# Reading replacements in a minibinder for a bacterial ester cyclase

The target is a bacterial ester cyclase.

Target sequence: MTDVKDTAAHFVAAFNSHDERALNALHADNIKFEAPGGFKAYTGKEATEYAMTWLKGFPNGKMTVRNEIVSAPWIVQEVVMEGTHTGPLEGPNGTVQPTHKKVVGKGIQVLKIENGKITETRIYFDMLDQMSQLGLIPTPVTV

Starting binder sequence: SERRRKLRSYVRRVARALKDYLGPGTPEQERRHALAVMNFVSRRPDLSAEEFADLYEVALEVMRE

The predicted pose of the binder on its target:
């Protein structure tokens, strides 16, 4: 078994357990982290906080891996993220109070893993689709 | 036309929702976010190249406000 698959599996387990300490232990101190909305982070603490922000907004949130492609030191995971927005969701420009809407979203996470630590993360998902499911985007006009 | 007015109004409202969520950005982020709005809205209507360009400018104006 490769360290890459094992570390990624530990990350998913820590995420699904909502375990901040376990998540932080898996992030390298100097991780390079990118996510939608122009978010960038350069410390493991910040990368962990990004994950915890989502989990706080969605206290029943979970990540399910649908597919993965391994080419060490890289692993690419196609994931489904789901949860109900029952907690405050802190965004880059303020907190979104609970909408009680359910969200199901597809995404991709690209992880570089070295010596059992995640040293690079790039997250891709459709942010406007998530906002739309939360009721934050106006309904389409008839044309 | 009524189609153009409705599409511009919708794009403006979507862009404003995204900007309100993200806050101010750099000029590069403004362009990327305007394109994200276009990617989202173009899934529904069948937009001509001319319509796309017009609506992109609306989204960009909102991101720059």
């Amino acid at each position: 078994m490769t360290d890459v698959k094992d570390t990624a599996a530990h990350f998913v387990a820590a995420f699904n357990s909502h375990d901040e300490r376990a998540l932080n232990a898996l992030h390298a101190d100097n991780i390079k982290f990118e996510a939608p909305g122009g978010f960038k982070a350069y410390t493991g603490k910040e990368a962990t906080e990004y994950a915890m922000t989502w989990l706080k907004g969605f206290p029943n949130g979970k990540m399910t891996v649908r597919n993965e492609i391994v080419s060490a030191p890289w692993i690419v995971q196609e994931v489904v993220m789901e949860g109900t927005h029952t907690g405050p969701l802190e965004g880059p420009n303020g907190t979104v109070q609970p909408t009680h809407k359910k969200v199901v979203g597809k995404g991709i996470q690209v992880l570089k893993i070295e010596n059992g630590k995640i040293t690079e993360t790039r997250i891709y998902f459709d942010m406007l689709d998530q906002m739309s499911q939360l009721g934050l985007i106006p309904t389409p006009v008839t044309v | 036309s009524e189609r153009r007015r409705k599409l511009r109004s919708y794009v403006r409202r979507v862009a404003r929702a995204l900007k309100d969520y993200l806050g101010p950005g750099t000029p590069e982020q403004e362009r990327r976010h305007a394109l994200a709005v276009m990617n989202f809205v173009s899934r529904r209507p069948d937009l001509s190249a001319e319509e796309f360009a017009d609506l992109y400018e609306v989204a960009l104006e909102v991101m720059r406000e």

All structures and binding outcomes here are computed, and none has been measured.

## Trial 1: L7M+L22F+G23P+R44I

Does L7M+L22F+G23P+R44I raise binding over the starting design?

Prediction: It doesn't; it lowers it sharply. At the start, binder Leu7 rests against target Val143, binder Leu22 against target Gly37 and Met127, and binder Arg44 against target Pro140. The variant cannot be placed reliably on the target, so its contacts are unknown. A bulkier ring followed by a rigid proline may disturb the end of the binder's first helix, but no replacement can be singled out. The starting sequence remains the working design.

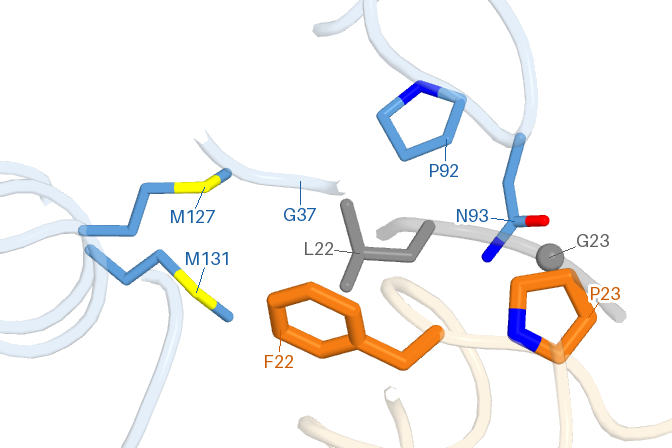
L22F+G23P near target Gly37, Pro92, Asn93, Met127 and Met131, with old side chains gray, new ones orange and target residues blue. In every panel, a dashed line is a polar contact in that particular model; only those that persist from model to model count as bonds in the text.

## Trial 2: K19P+D20N+Q29N+R44A

Is K19P+D20N+Q29N+R44A a gain, a loss or neutral for binding?

Prediction: A large loss. In the working design, the backbone of binder Asp20 hydrogen-bonds to target Asn93, while binder Lys19 and Gln29 only graze the target. The variant's binding position is uncertain. Proline may break the helix just before that bond, and alanine may be too short to reach target Pro140. The set is dropped.

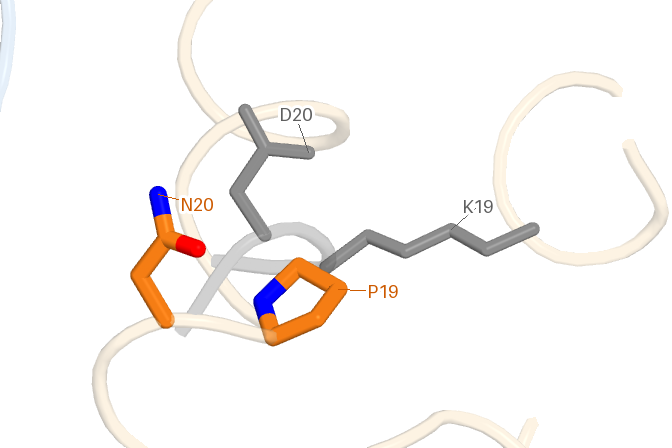
K19P+D20N, with the variant superimposed on the working design's pose.

## Trial 3: Y10F+Y21F+A36V+R44M

Is Y10F+Y21F+A36V+R44M affinity-enhancing, affinity-reducing or neutral?

Prediction: Affinity-reducing. Binder Tyr10 lies along the target's tail from Pro138 to Val141 and hydrogen-bonds to the backbone of Pro138. Binder Tyr21 nestles among target Gly91, Pro92, Val96, Met127 and Met131. Phenylalanine keeps each ring but removes its hydroxyl, which could cost the bond to the tail. With four replacements and no dependable model of the complex, that is only an inference. None is kept.

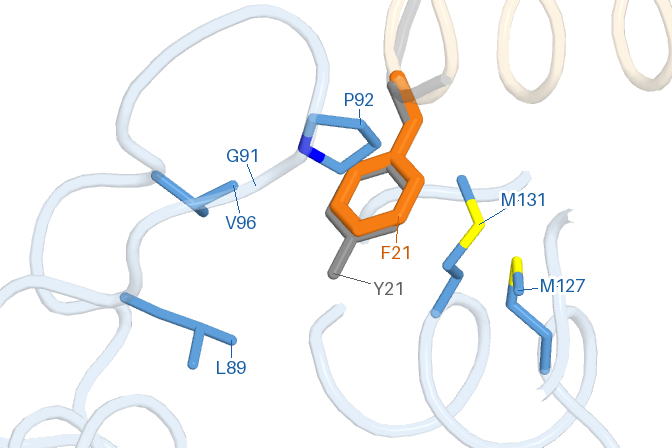
Y21F among target Leu89, Gly91, Pro92, Val96, Met127 and Met131.

## Trial 4: R13A+G23K+V41M+R44K

Is R13A+G23K+V41M+R44K tolerated without loss of affinity?

Prediction: No, affinity falls. Binder Arg13 and Arg44 lean on target Pro138 and Pro140, respectively, a reminder that arginine offers a long packing surface as well as a charge. Alanine removes most of that surface, and lysine reshapes it. This may loosen the hold on the tail, though the variant's placement is unresolved and the other replacements could contribute. The working design stands.

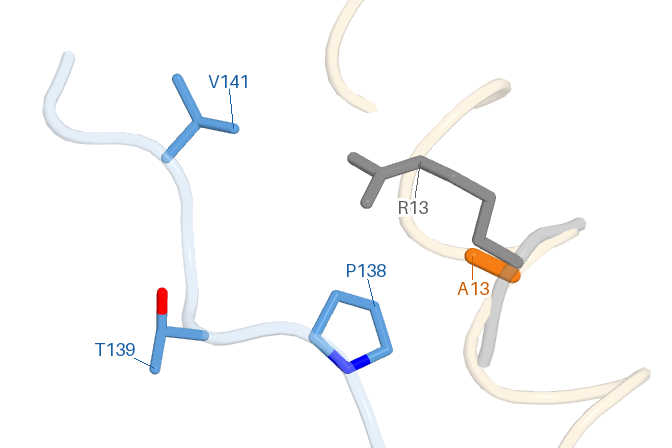
R13A beside target Pro138, Thr139 and Val141.

## Trial 5: G23E+H33D+F40Y+R43W

Does G23E+H33D+F40Y+R43W strengthen binding?

Prediction: It doesn't; it weakens it. On the second helix, binder Arg43 forms a salt bridge with target Asp126, and binder Phe40 sits against target Leu128, Ser132 and Ile137. Tryptophan cannot supply the bridge's positive charge, and tyrosine brings a hydroxyl to a largely nonpolar patch. Either could matter, as could the added acids, but no trustworthy complex emerges to distinguish them. These replacements are set aside.

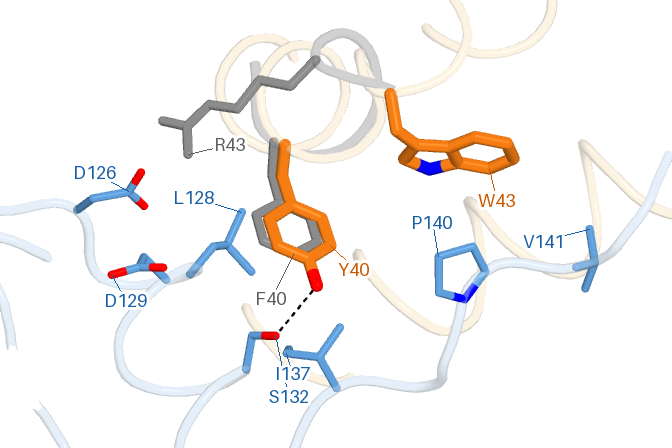
F40Y+R43W with nearby target residues, including Asp126, Leu128, Ser132 and Ile137.

## Trial 6: P24D

Does P24D count as a gain, a loss or neutral for binding?

Prediction: Neutral. Binder position 24 lies in the loop after the first helix, where neither proline nor aspartate holds a lasting contact with the target. Elsewhere, binder Val14 loses its contact with target Pro138 at no evident cost. The working design keeps Pro24.

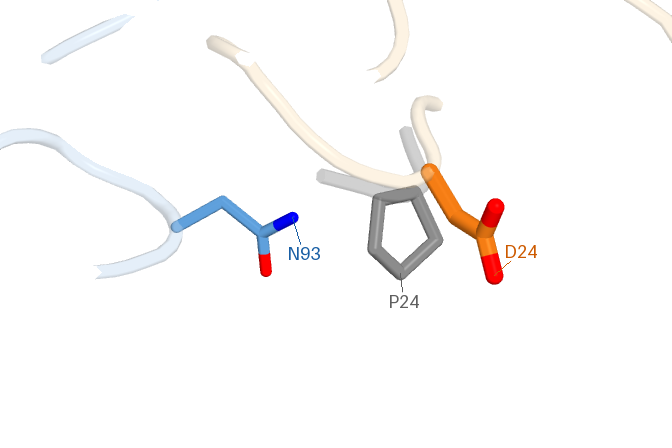
P24D with target Asn93.

## Trial 7: L18R+K19M+G23P+A36L

Does L18R+K19M+G23P+A36L enhance affinity, reduce it or leave it unchanged?

Prediction: It reduces it greatly. Binder Leu18 fits against the hydrophobic side chains of target Leu128 and Met131. Arginine would bring a charge into that patch, where shedding water is costly. This is a plausible cause, but the variant has no reliable bound arrangement, and it also stiffens the binder loop with proline. It is not carried forward.

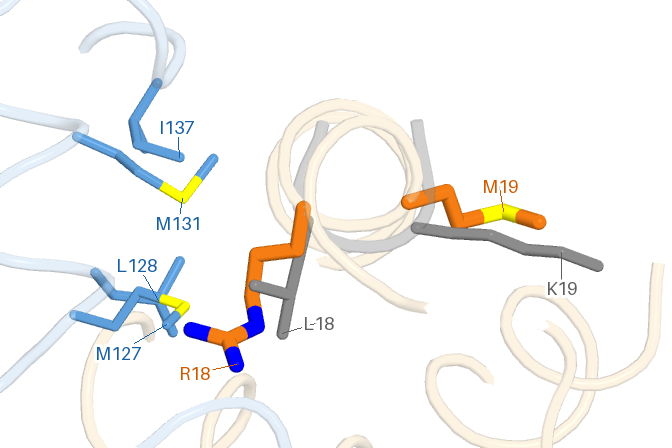
L18R+K19M overlaid on the working design's pose, near target Met127, Leu128, Met131 and Ile137.

## Trial 8: P45Y

Can the binder take P45Y without losing affinity?

Prediction: Yes, and affinity even improves greatly. Binder Pro45, in the loop after the second helix, has no consistent contact with the target. Tyrosine there hydrogen-bonds to the backbone of target Val141 and presses against target Val143. Binder Arg3 also gains contact with that terminal valine, while binder Val14 loses touch with target Pro138.

The longer aromatic side chain probably helps secure the end of the tail, which offers both nonpolar side chains and backbone groups available for hydrogen bonding. Because it is the only replacement, P45Y earns the credit, and it joins the working design.

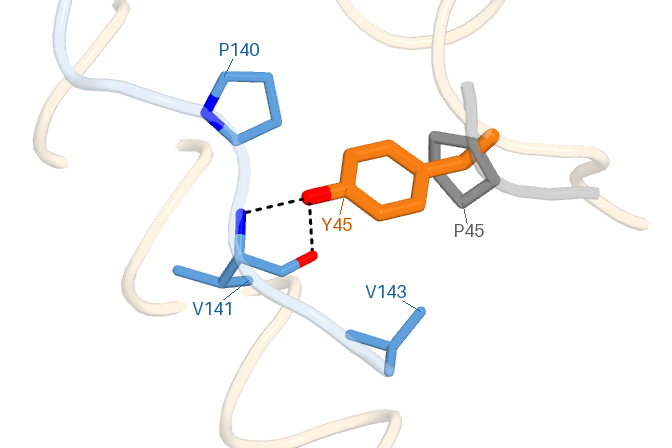
P45Y beside target Pro140, Val141 and Val143.

## Trial 9: A17L+L18T+Y21V+Y45D

Does A17L+L18T+Y21V+Y45D raise binding?

Prediction: It doesn't; binding drops steeply. Binder Leu18, which contacts target Leu128, becomes smaller and more polar. Binder Tyr21 gives up the ring that meets target Pro92 and Met127, and binder Tyr45 the ring that meets target Val143. Lost packing is a likely explanation, although the new contacts cannot be modelled with confidence. The working design retains Tyr45 and takes none of these replacements.

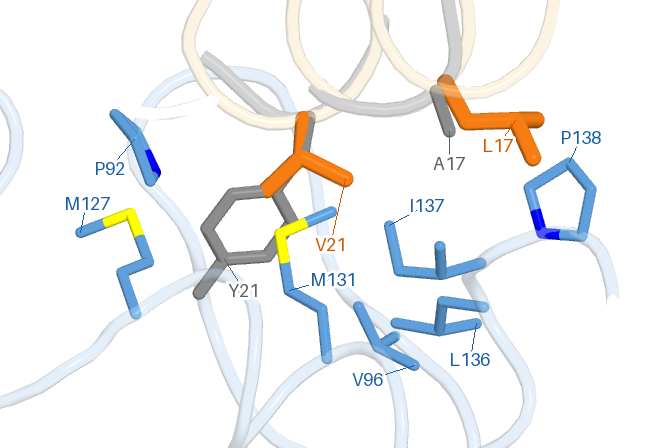
A17L+Y21V superimposed on the working design's pose, with target residues including Pro92, Met127, Met131 and Leu136.

## Trial 10: Y10D+L18Q+Y21R+L22I

For binding, is Y10D+L18Q+Y21R+L22I a gain, a loss or neutral?

Prediction: A heavy loss. Binder Tyr10, Leu18 and Tyr21 line the first helix, facing largely nonpolar target residues such as Pro140, Leu128 and Val96. All three become charged or polar, which presumably strips the helix of much of its hydrophobic binding face. Where the variant would sit is unclear, and it is discarded.

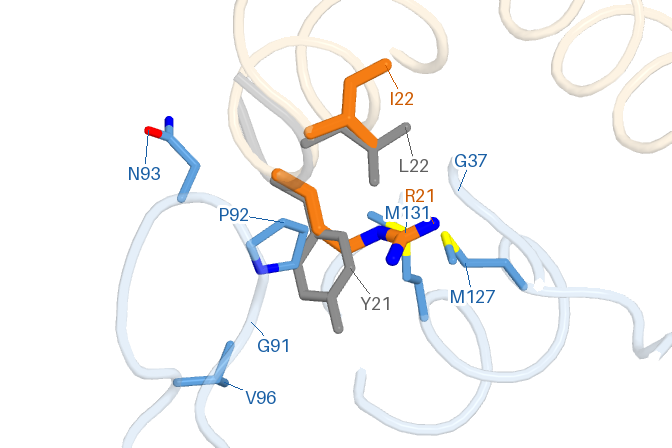
Y21R+L22I overlaid on the working design's pose, with target residues including Gly37, Pro92, Asn93, Val96 and Met127.

## Trial 11: Y10W+Y21L+A36F+R44L

Should Y10W+Y21L+A36F+R44L be classed as affinity-enhancing, affinity-reducing or neutral?

Prediction: Strongly affinity-reducing. Binder Trp10 preserves the tyrosine's contacts with the tail and adds a hydrogen bond to the backbone of target Thr139. Binder Leu44 still meets target Pro140, and binder Phe36 only skims the target.

Binder Leu21, however, retains only target Met131, losing the packing with target Gly91, Pro92, Val96 and Met127 and the backbone hydrogen bond to target Asn93. That makes Y21L the likeliest cause, though it is not tested alone. The working design is unchanged.

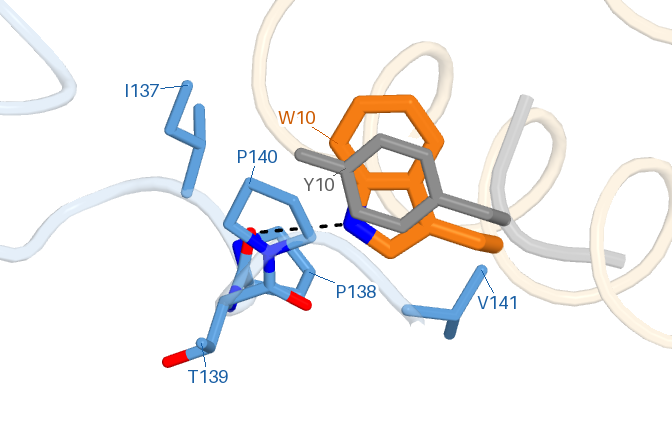
Y10W along target Ile137, Pro138, Thr139, Pro140 and Val141.

## Trial 12: S9E

Is S9E tolerated without loss of affinity?

Prediction: Yes, with affinity about the same. Although it neighbors Tyr10 on the binder's first helix, position 9 makes no sustained target contact as either serine or glutamate. Adjacent residues in a helix point in different directions, so the new charge probably faces water. Ser9 stays in the working design.

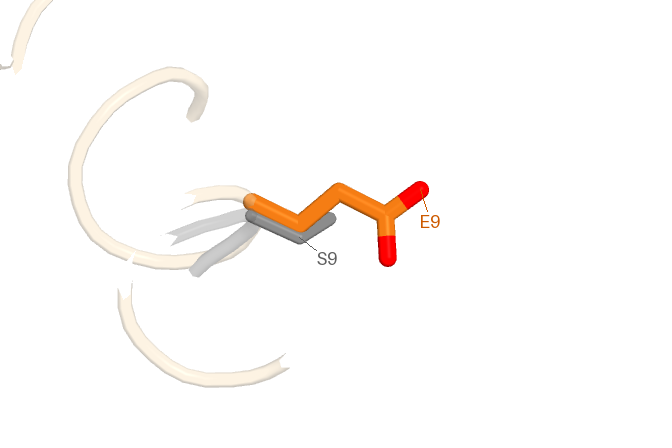
S9E on the binder, with no target residue near enough to show.

## Trial 13: Q29E

Does Q29E increase binding?

Prediction: It doesn't; binding is essentially flat. Binder Gln29, on the second helix, just brushes target Gly38, and glutamate does likewise. The two side chains are similar in size, and the added charge appears to find no partner. The replacement is not adopted.

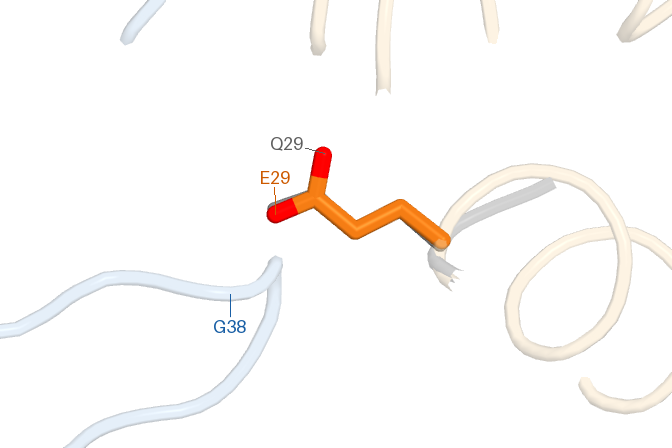
Q29E near target Gly38.

## Trial 14: P24D

With binder Tyr45 now present, is P24D a gain, a loss or neutral for binding?

Prediction: Neutral. As in trial 6, neither residue at this binder loop position engages the target steadily. The same result in both backgrounds suggests that proline's rigidity matters little here. The working design again keeps Pro24.

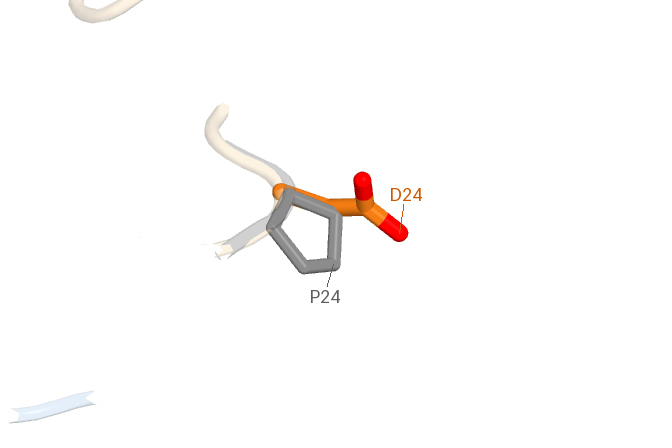
P24D on the binder, with no target residue within drawing range.

## Trial 15: H33N+F40W+S48T+A49R

Is H33N+F40W+S48T+A49R affinity-enhancing, affinity-reducing or neutral?

Prediction: Affinity-enhancing. Binder Trp40 meets target Leu128, Ser132 and Ile137, just as phenylalanine does, and its larger ring may cover them more fully. Binder Asn33 gives up histidine's faint contact with target Gly37, while binder positions 48 and 49 have no stable target contact before or after. Binder Tyr21 also loses contact with target Gly91, and binder Leu22 with target Gly37.

The contacts alone do not explain the improvement, and no variant isolates F40W. All four replacements enter the working design.

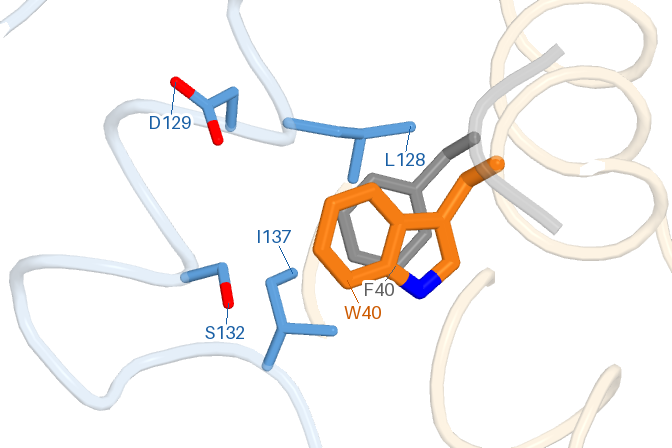
F40W beside target Leu128, Asp129, Ser132 and Ile137.

## Trial 16: Y10I

Can the binder accept Y10I with its affinity intact?

Prediction: No, much affinity is lost. Binder Ile10 reaches only target Val141, forfeiting the packing along target Pro138 to Pro140 and the hydrogen bond to the backbone there. The effect spreads: binder Arg3 parts from target Val143, binder Lys6 loses its hydrogen bond to the backbone of target Thr142, and binder Arg44 leaves target Pro140. The tyrosine thus seems to position the tail for other contacts, and it is retained.

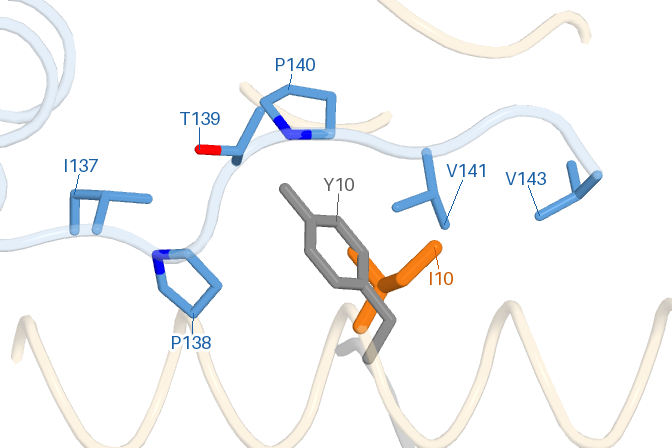
Y10I along target Ile137 through Val141, with Val143 also shown.

## Trial 17: Y10H

Does Y10H raise binding?

Prediction: It doesn't; it lowers it. Binder His10 still lies against target Pro138, Pro140 and Val141, but lacks the contact with target Thr139 and the hydrogen bond to target Pro138. Its small, flat ring preserves more packing than isoleucine does, which may explain the milder decline. Tyr10 stays in the working design.

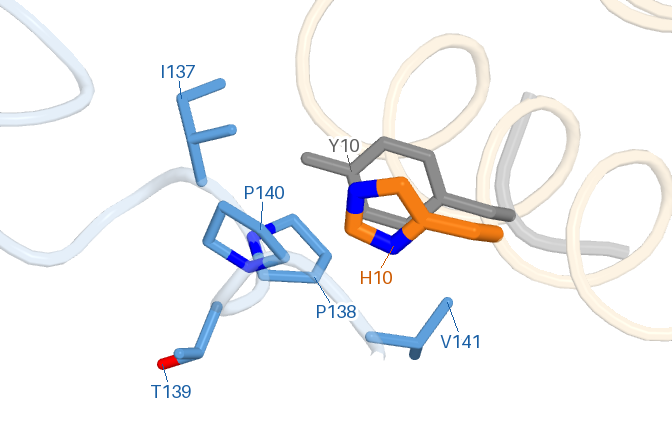
Y10H beside target Ile137, Pro138, Thr139, Pro140 and Val141.

## The final design and what this target wants

The best design carries H33N+F40W+P45Y+S48T+A49R. Its interface is modelled with confidence, and it is predicted to bind far better than the starting design.

Final binder sequence: SERRRKLRSYVRRVARALKDYLGPGTPEQERRNALAVMNWVSRRYDLTREEFADLYEVALEVMRE

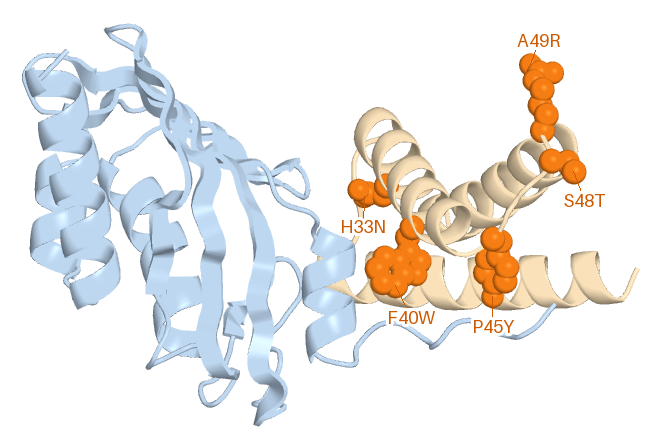
The whole final complex, with the target pale blue, the binder pale orange and side chains that differ from the start as orange spheres.

The predictions favor a binder that holds the target's tail, Pro138 to Val143, with aromatic side chains that both pack and hydrogen-bond to its backbone. Binder Tyr10 and Tyr45 do this, and single replacements support each. Binder Arg3, Lys6, Leu7, Arg13 and Arg44 add contacts along the same stretch.

Elsewhere the evidence comes from combined replacements and is less certain. It favors binder Tyr21 between target Pro92 and Met127, nonpolar binder Leu18 and Leu22 against the target helix spanning Met127 to Met131, and a large aromatic at binder position 40 over target Leu128 and Ile137. A positive side chain at binder position 43 suits target Asp126.

The predictions argue against shrinking the binder's interface tyrosines, putting charges on its hydrophobic face and, more tentatively, adding proline within or just after its first helix. Acidic replacements at binder positions 9, 24 and 29 make little difference to computed binding.